# Designing a nanobody against an ABM domain-containing protein

A methionine on one of the target's helices is the most distinctive residue of this site, with side chains from both the nanobody's framework and its CDR3 loop gathered around it. The target is an ABM domain-containing protein from Actinomycetes, and the sequence shown may be one domain of it. Nothing here is measured: all structures and effects on binding are predicted.

Target: MDSHVLVIADVSCSPENAGEFGQVLHEFAAACRAEPGCLSYEVFRSEESPERYVSIERYADAAAFAAHRESGHFREIGLARLMPLTTARDVQMYDPPREVPPAGR

Starting nanobody: QVQLQESGGGLVQPGGSLRLSCAASGSIGGIDDLGWYRQPPGKQREWVATISRSGKTDYADSVKGRFAISRDNAKNTVYLQMNDLKPEDTAVYYCNALKWYSVSWGQGTQVTVSS

Backbone model:
Amino acid sequence: MDSHVLVIADVSCSPENAGEFGQVLHEFAAACRAEPGCLSYEVFRSEESPERYVSIERYADAAAFAAHRESGHFREIGLARLMPLTTARDVQMYDPPREVPPAGR
Amino acid sequence: QVQLQESGGGLVQPGGSLRLSCAASGSIGGIDDLGWYRQPPGKQREWVATISRSGKTDYADSVKGRFAISRDNAKNTVYLQMNDLKPEDTAVYYCNALKWYSVSWGQGTQVTVSS
Repeated sequence: MDSHVLVIADVSCSPENAGEFGQVLHEFAAACRAEPGCLSYEVFRSEESPERYVSIERYADAAAFAAHRESGHFREIGLARLMPLTTARDVQMYDPPREVPPAGR
Repeated sequence: QVQLQESGGGLVQPGGSLRLSCAASGSIGGIDDLGWYRQPPGKQREWVATISRSGKTDYADSVKGRFAISRDNAKNTVYLQMNDLKPEDTAVYYCNALKWYSVSWGQGTQVTVSS
């Protein structure tokens, strides 16, 4: 049985920095996708709140996520280049999602 | 919530030293990374140094060899020893704490390097 970790990161920056934040986040996402334990990394920007970004990330297991947090790019891009632009960060971690059956059953 | 309180800022001459402290309180369990960031006059906030839970340190090139970050987990405090200070180090210095699900910033302490 494969086990994976679903991560939803909801990150905001100041509005004047939203373009730069997105460019750096794109670079960060590309580095994350190269991690052996990163299964996917997708970035979305809120249309109604353009200073707010959401990433939807999947890692092979909790150890893979821990390795992500210790990676060179997490420190060099995440902490050094994204964090200075960051005003708020809310990250939630989940076990693999389970399909909810259709109503009427 | 983690609350962060910086101290130790002030006015110093070029070549001088200062030691910044940042005390963490509140829901302090699970802090992974602590760091120092600074905002020079008229510029964006920029990274200075970080220290991981395991004690791994990283520094911006502009401060490497002059600044030293350390943490005292028993006191929940992070320090920044700043030596050989230069006018370009003038900024408001902010403490930062990263947990699994959140980031916290201090309110900042002013460092001014001027003759």

Residues are numbered sequentially along each chain, without an antibody numbering scheme. The methionine is the target's Met83. Nearby helices carry Phe65, Arg69, Phe74, Arg75 and Leu79, and a strand runs from Thr87 through Arg89 and Val91 to Met93. Each round changes the baseline, the best design so far, which at first is the starting nanobody.

Round 1. The binder's Asp58, in CDR2, forms a salt bridge with the target's Arg75. Does changing aspartate 58 to glycine raise, lower or preserve predicted binding? Result: It roughly preserves it, and the baseline stays. Glycine makes no steady contact with the target, so the salt bridge appears dispensable, perhaps because water competes well for these charges.

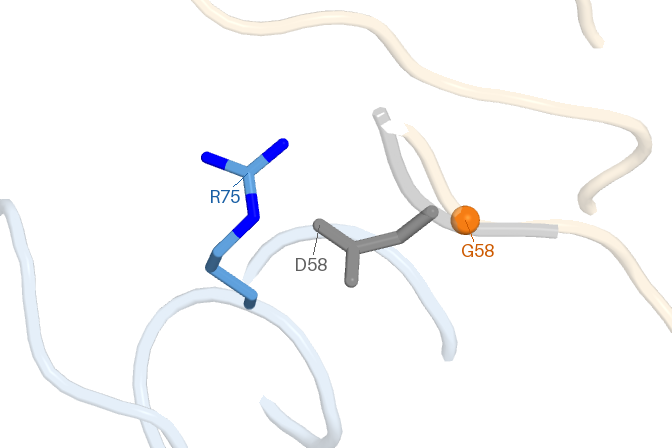
Aspartate 58 to glycine beside the target's Arg75, with the old side chain in gray, the new residue in orange and the target in blue. Throughout, dashed lines are the polar contacts of just the one model drawn; the text counts only contacts that most of the models share.

Round 2. The binder's Asn96, in CDR3, rests against the target's Met83. Is changing asparagine 96 to tyrosine expected to increase affinity? Result: No; a large decrease is expected, and the change is dropped. The variant has no reliable modelled placement on the target, so there are no contacts to read. A large ring may simply not fit here.

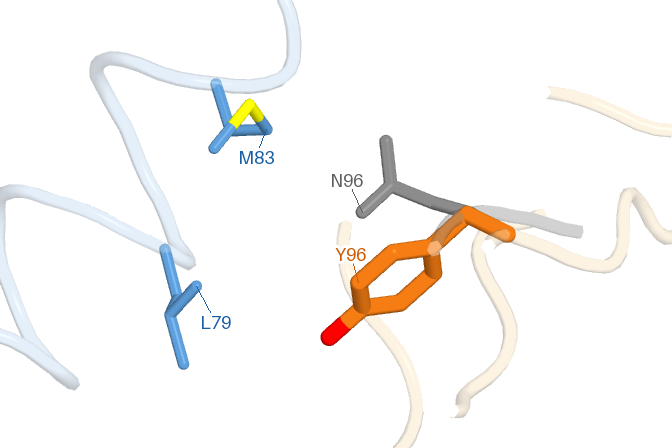
Asparagine 96 to tyrosine, with the target's Leu79 and Met83.

Round 3. The binder's Thr50, in CDR2, hydrogen-bonds to the target's Arg75. True or false: with threonine 50 to phenylalanine, predicted binding about equals the baseline's? Result: False; the variant is predicted to bind worse and is set aside. The ring lies against the target's Arg75 and Leu79, but the binder's Asp32 and Asp33 lose their salt bridges to the target's Arg69 and Arg75. The added bulk probably shifts how the surfaces meet.

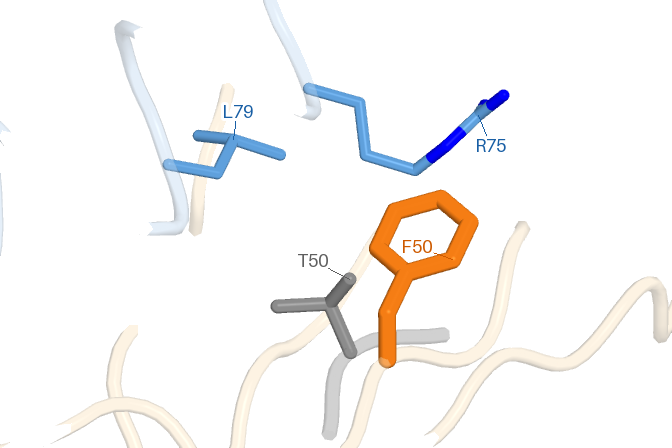
Threonine 50 to phenylalanine, with the target's Arg75 and Leu79.

Round 4. The binder's Asn96 sits against the target's Met83. Quick check on asparagine 96 to aspartate: predicted gain, loss or wash? Result: A large loss, so asparagine stays. Aspartate forms a salt bridge with the target's Arg89, but the binder's Val103 leaves Met83 and its Asp33 loses the bridge to Arg75. Aspartate is about the size of asparagine, which suggests that this position dislikes charge as well as bulk.

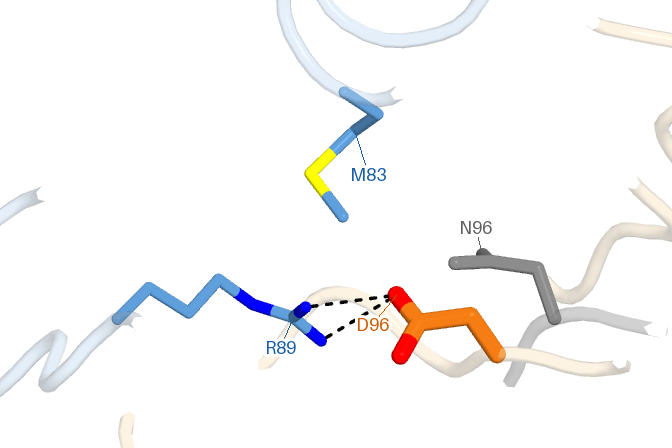
Asparagine 96 to aspartate, with the target's Met83 and Arg89.

Round 5. The binder's Thr50 has its hydrogen bond to the target's Arg75. What would you expect from changing threonine 50 to tyrosine? Result: Expect much weaker binding; the baseline holds. Tyrosine touches the target's Leu79, while the binder's Asp33 loses its bridge to Arg75. In the framework, Gln44 and Arg45 lose hydrogen bonds to the target's Glu20 and Pro84 backbone. As with phenylalanine, a ring here seems to disturb even distant contacts.

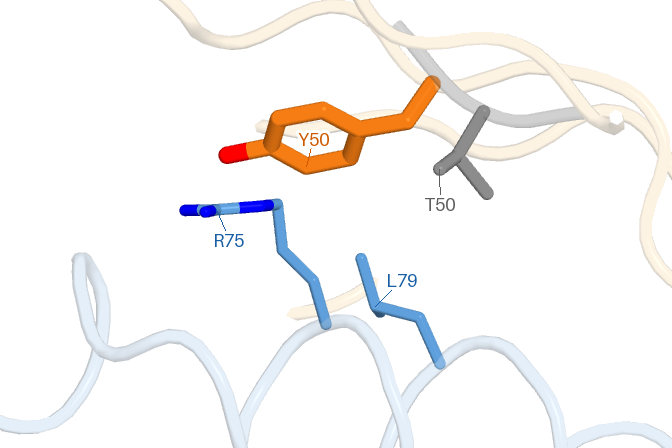
Threonine 50 to tyrosine, with the target's Arg75 and Leu79.

Round 6. The binder's Trp100, in CDR3, packs against the target's Phe65 and Met93. Does changing tryptophan 100 to valine raise, lower or preserve predicted binding? Result: It raises it, and the variant becomes the baseline. The backbones of the binder's Val100 and Lys99 now hydrogen-bond to the target's Arg69, and the binder's Tyr101 takes up contact with Met93. The smaller side chain may let the loop settle more comfortably, even though Leu98 in that loop slips off the target's Met83 and Arg89.

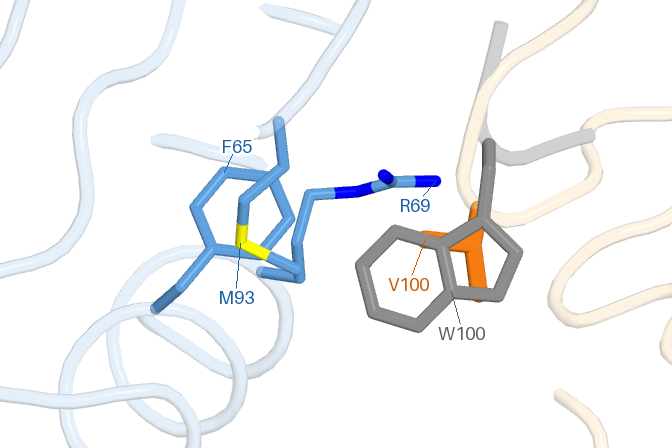
Tryptophan 100 to valine, with the target's Phe65, Arg69 and Met93.

Round 7. The binder's Asn96 now only grazes the target's Met83. Is changing asparagine 96 to glutamate expected to increase affinity? Result: No; a large decrease is expected, and asparagine stays. No dependable arrangement of the complex emerges. Glutamate adds both length and charge, which fits the idea of a cramped spot where a charge is costly to bury.

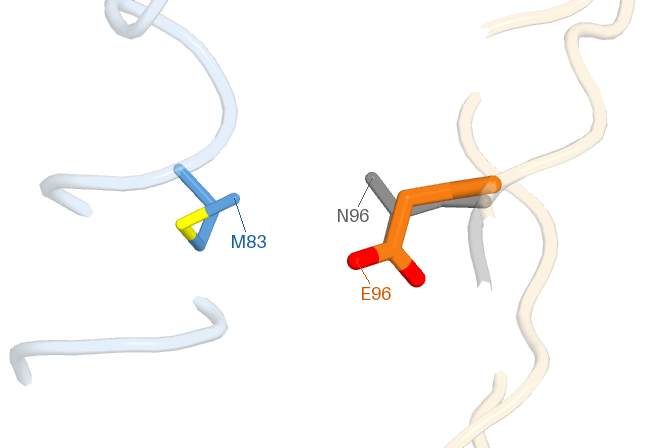
Asparagine 96 to glutamate, with the target's Met83.

Round 8. The binder's Arg53, in CDR2, has no lasting contact with the target. True or false: with arginine 53 to serine, predicted binding about equals the baseline's? Result: True, and the baseline is unchanged. Serine makes no steady contact either, so the position probably contributes little to the interface.

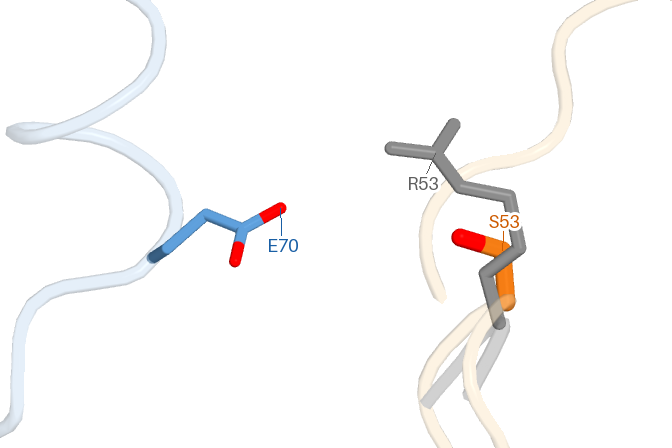
Arginine 53 to serine, with the target's Glu70.

Round 9. The binder's Lys99, in CDR3, hydrogen-bonds through its backbone to the target's Arg69. Quick check on lysine 99 to tryptophan: predicted gain, loss or wash? Result: A wash, so lysine stays. Tryptophan only brushes the target's Arg69 and Arg89. The binder's Val100 loses its bond to Arg69, while its Leu98 regains Met83 and Arg89, and these shifts may cancel.

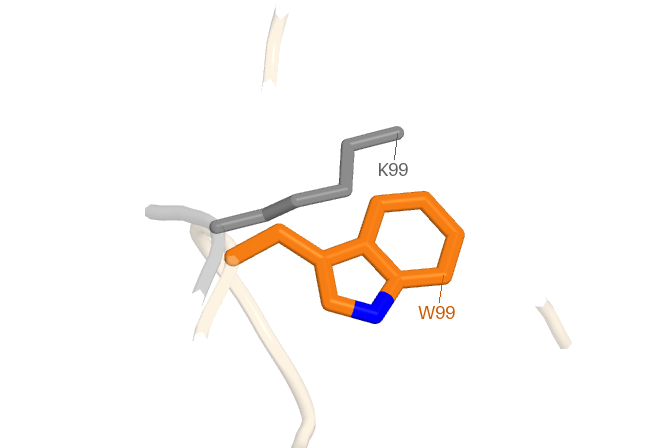
Lysine 99 to tryptophan, with no target residue close enough to be drawn.

Round 10. The binder's Thr50 lightly touches the target's Arg75 and Leu79, and its Asp58 pairs with Arg75. Its Tyr101, in CDR3, lies on the target's Val91 and Met93 and bonds backbone to backbone with Val91. What would you expect from threonine 50 to lysine, aspartate 58 to tyrosine and tyrosine 101 to lysine together? Result: Expect much weaker binding; none is kept. The model finds no convincing pose. Adding positive charge and removing negative charge near an arginine-rich surface is a plausible cause, but no single change can be blamed.

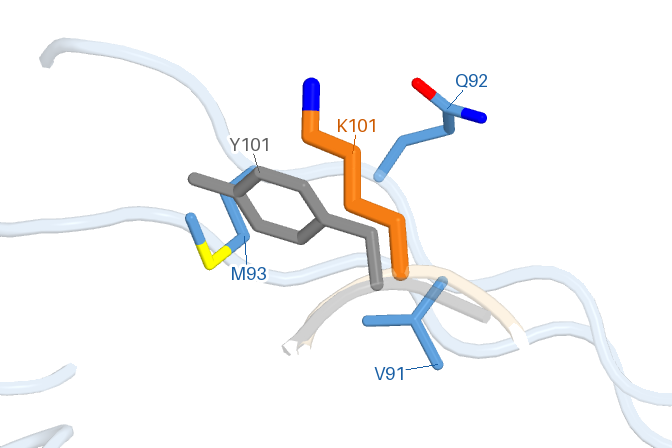
Tyrosine 101 to lysine, with the target's Val91, Gln92 and Met93.

Round 11. The binder's Ile51, in CDR2, makes only glancing contact with the target's Arg75. Does changing isoleucine 51 to lysine raise, lower or preserve predicted binding? Result: It roughly preserves it, and the baseline stays. Lysine has no steady target contact, so its charge probably stays clear of the interface.

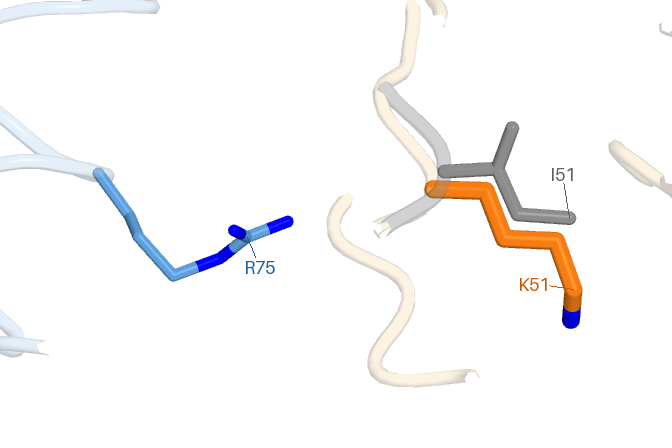
Isoleucine 51 to lysine, with the target's Arg75.

Round 12. The binder's Arg53 has no steady partner, its Leu98 packs against the target's Arg69 and Phe74, and its Tyr101 engages Val91 and Met93. Are arginine 53 to tyrosine, leucine 98 to proline and tyrosine 101 to phenylalanine together expected to increase affinity? Result: No; a decrease is expected, and all are dropped. Tyr53 finds no partner, while Phe101 keeps the old contacts and adds the target's Phe65. Pro98 instead meets the target's Leu79 and Met83 and bonds through its backbone to Arg89. Rigid proline may reshape CDR3 unfavorably, though its effect is not isolated.

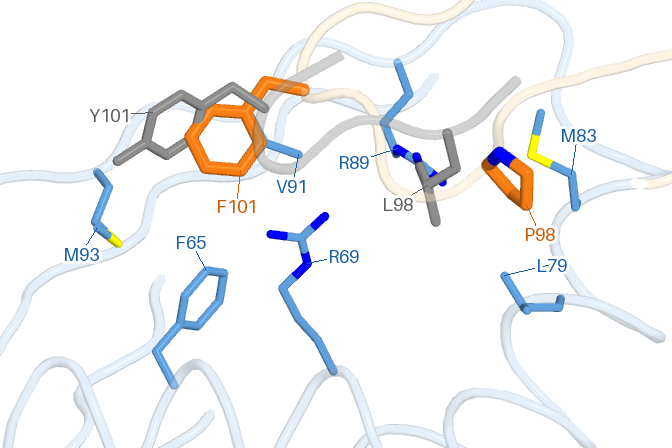
Tyrosine 101 to phenylalanine and leucine 98 to proline, with target residues including Phe65, Leu79, Met83, Arg89 and Val91.

Round 13. The binder's Val103, in CDR3, packs against the target's Met83 and Arg89. True or false: with valine 103 to arginine, predicted binding about equals the baseline's? Result: False; the variant is predicted to bind far worse and is discarded. It cannot be placed on the target with confidence. A positive charge likely suits neither the nonpolar Met83 nor the positive Arg89.

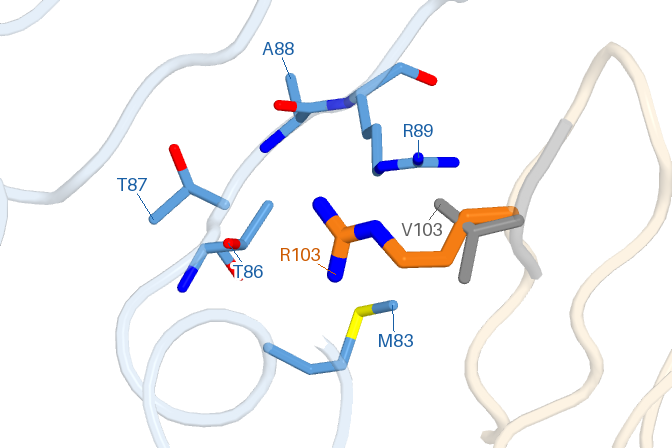
Valine 103 to arginine, laid onto the baseline's pose, with the target's Met83 and Thr86 through Arg89.

Round 14. The binder's Val103 again starts against the target's Met83 and Arg89. Quick check on valine 103 to leucine: predicted gain, loss or wash? Result: A gain, and this is the new baseline. Leucine keeps both partners, the binder's Leu98 returns to them too, and its framework Trp105 hydrogen-bonds to the target's Thr86 backbone. A slightly larger nonpolar side chain probably fills the space beside Met83 better.

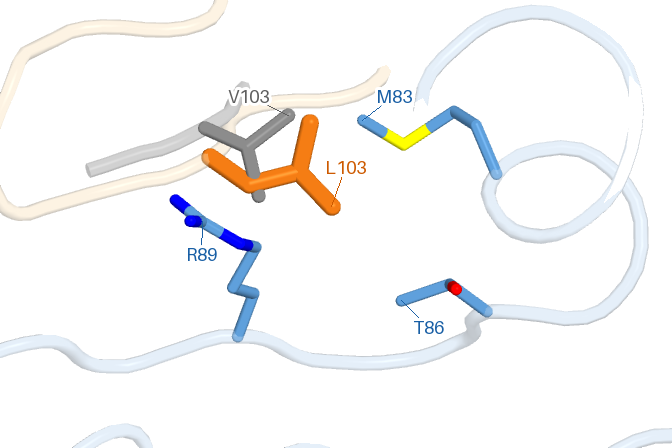
Valine 103 to leucine, with the target's Met83, Thr86 and Arg89.

Round 15. The binder's Asp33, in CDR1, pairs with the target's Arg75 and touches Leu79. Its Tyr101 lies along the target's Val91 to Met93, and its Leu103 meets Met83 and Arg89. What would you expect from aspartate 33 to tyrosine, tyrosine 101 to serine and leucine 103 to methionine together? Result: Expect stronger binding; all three enter the baseline. Tyr33 hydrogen-bonds to the target's Arg69 backbone and packs against Phe74, Arg75 and Leu79. Ser101 keeps the backbone bond to Val91, which needs no ring. Met103 retains both partners and also reaches the target's Thr86, Thr87 and Ala88. Broader packing may outweigh the lost salt bridge and the loss of CDR3's backbone bonds to Arg69, but the credit cannot be divided.

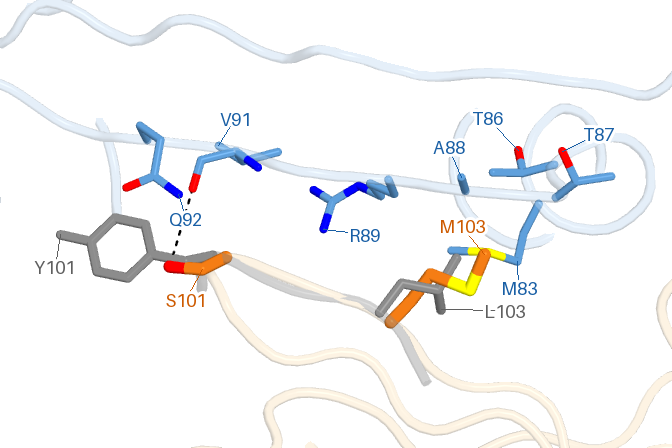
Leucine 103 to methionine and tyrosine 101 to serine, with the target's Met83, Thr86 through Arg89, Val91 and Gln92.

Round 16. The binder's Asp58 still forms its salt bridge with the target's Arg75. Does changing aspartate 58 to tryptophan raise, lower or preserve predicted binding? Result: It roughly preserves it, so aspartate stays. The ring rests on Arg75, and the binder's positive Lys56 is no longer close to that like charge. With glycine also tolerated, position 58 appears undemanding.

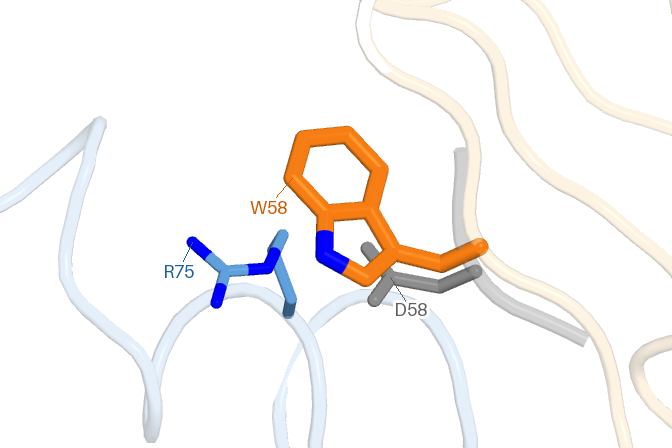
Aspartate 58 to tryptophan, with the target's Arg75.

Round 17. The binder's Tyr33 contacts the target's Arg69, Phe74, Arg75 and Leu79, its Asn96 rests on Met83, and its Ser101 bonds to the Val91 backbone. Are tyrosine 33 to leucine, asparagine 96 to leucine and serine 101 to asparagine together expected to increase affinity? Result: No; a large decrease is expected, and the baseline holds. Leu33 retains only the target's Leu79, Leu96 scarcely reaches Met83, and Asn101 keeps the backbone bond. Losing the tyrosine's contacts and altering the sensitive position 96 could each contribute.

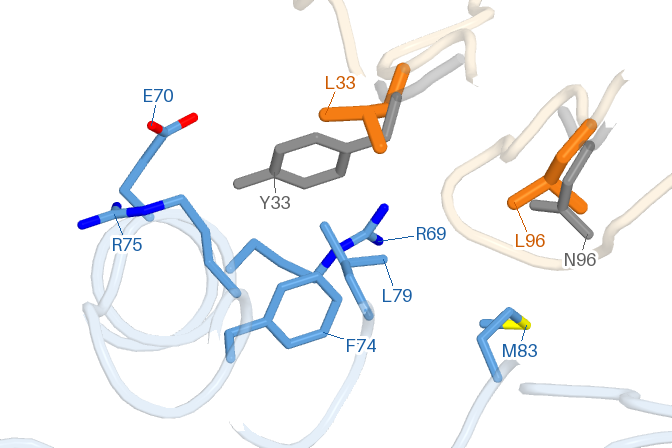
Tyrosine 33 to leucine and asparagine 96 to leucine, with the target's Arg69, Glu70, Phe74, Arg75, Leu79 and Met83.

Round 18. The binder's Ser102, in CDR3, just brushes the target's Arg89. True or false: with serine 102 to alanine, predicted binding about equals the baseline's? Result: True, and serine stays. Alanine makes the same faint contact, suggesting that the hydroxyl adds little.

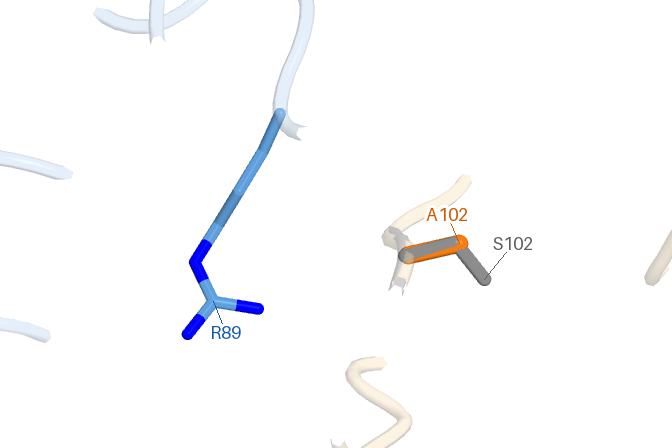
Serine 102 to alanine, with the target's Arg89.

The best design is the baseline from round 15. It carries aspartate 33 to tyrosine, tryptophan 100 to valine, tyrosine 101 to serine and valine 103 to methionine. Its interface is modelled with confidence, and it is predicted to bind far better than the starting nanobody.

Final nanobody: QVQLQESGGGLVQPGGSLRLSCAASGSIGGIDYLGWYRQPPGKQREWVATISRSGKTDYADSVKGRFAISRDNAKNTVYLQMNDLKPEDTAVYYCNALKVSSMSWGQGTQVTVSS

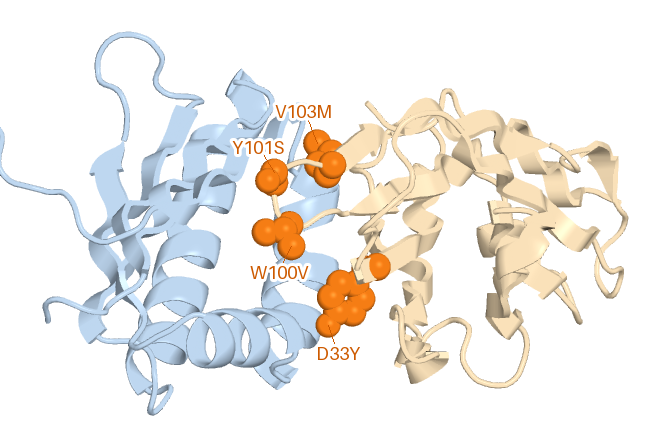
The whole final complex, with the target in pale blue, the binder in pale orange and the side chains that differ from the start as orange spheres.

What does this target want from a binder? The predictions favor nonpolar packing around its Met83, supplied by the binder's Leu98, by leucine or methionine at 103, and by the framework's Tyr37 and Trp105. The framework residues, including Gln44, Arg45 and Trp47, keep target contacts from the start but are never varied. Valine is favored over tryptophan at binder position 100, near the target's Phe65 and Arg69. Position 101 holds the target's Val91 through its backbone, for which serine suffices. Tyrosine at 33 covers the target's Phe74, Arg75 and Leu79, though its support comes only from combined changes.

The predictions also favor keeping the small, neutral Asn96 and Thr50, while binder positions 51, 53, 58, 99 and 102 tolerate the single changes tried. They argue against rings at 50, bulk or negative charge at 96, and arginine at 103. On this arginine-rich surface, they favor a close fit over an added salt bridge.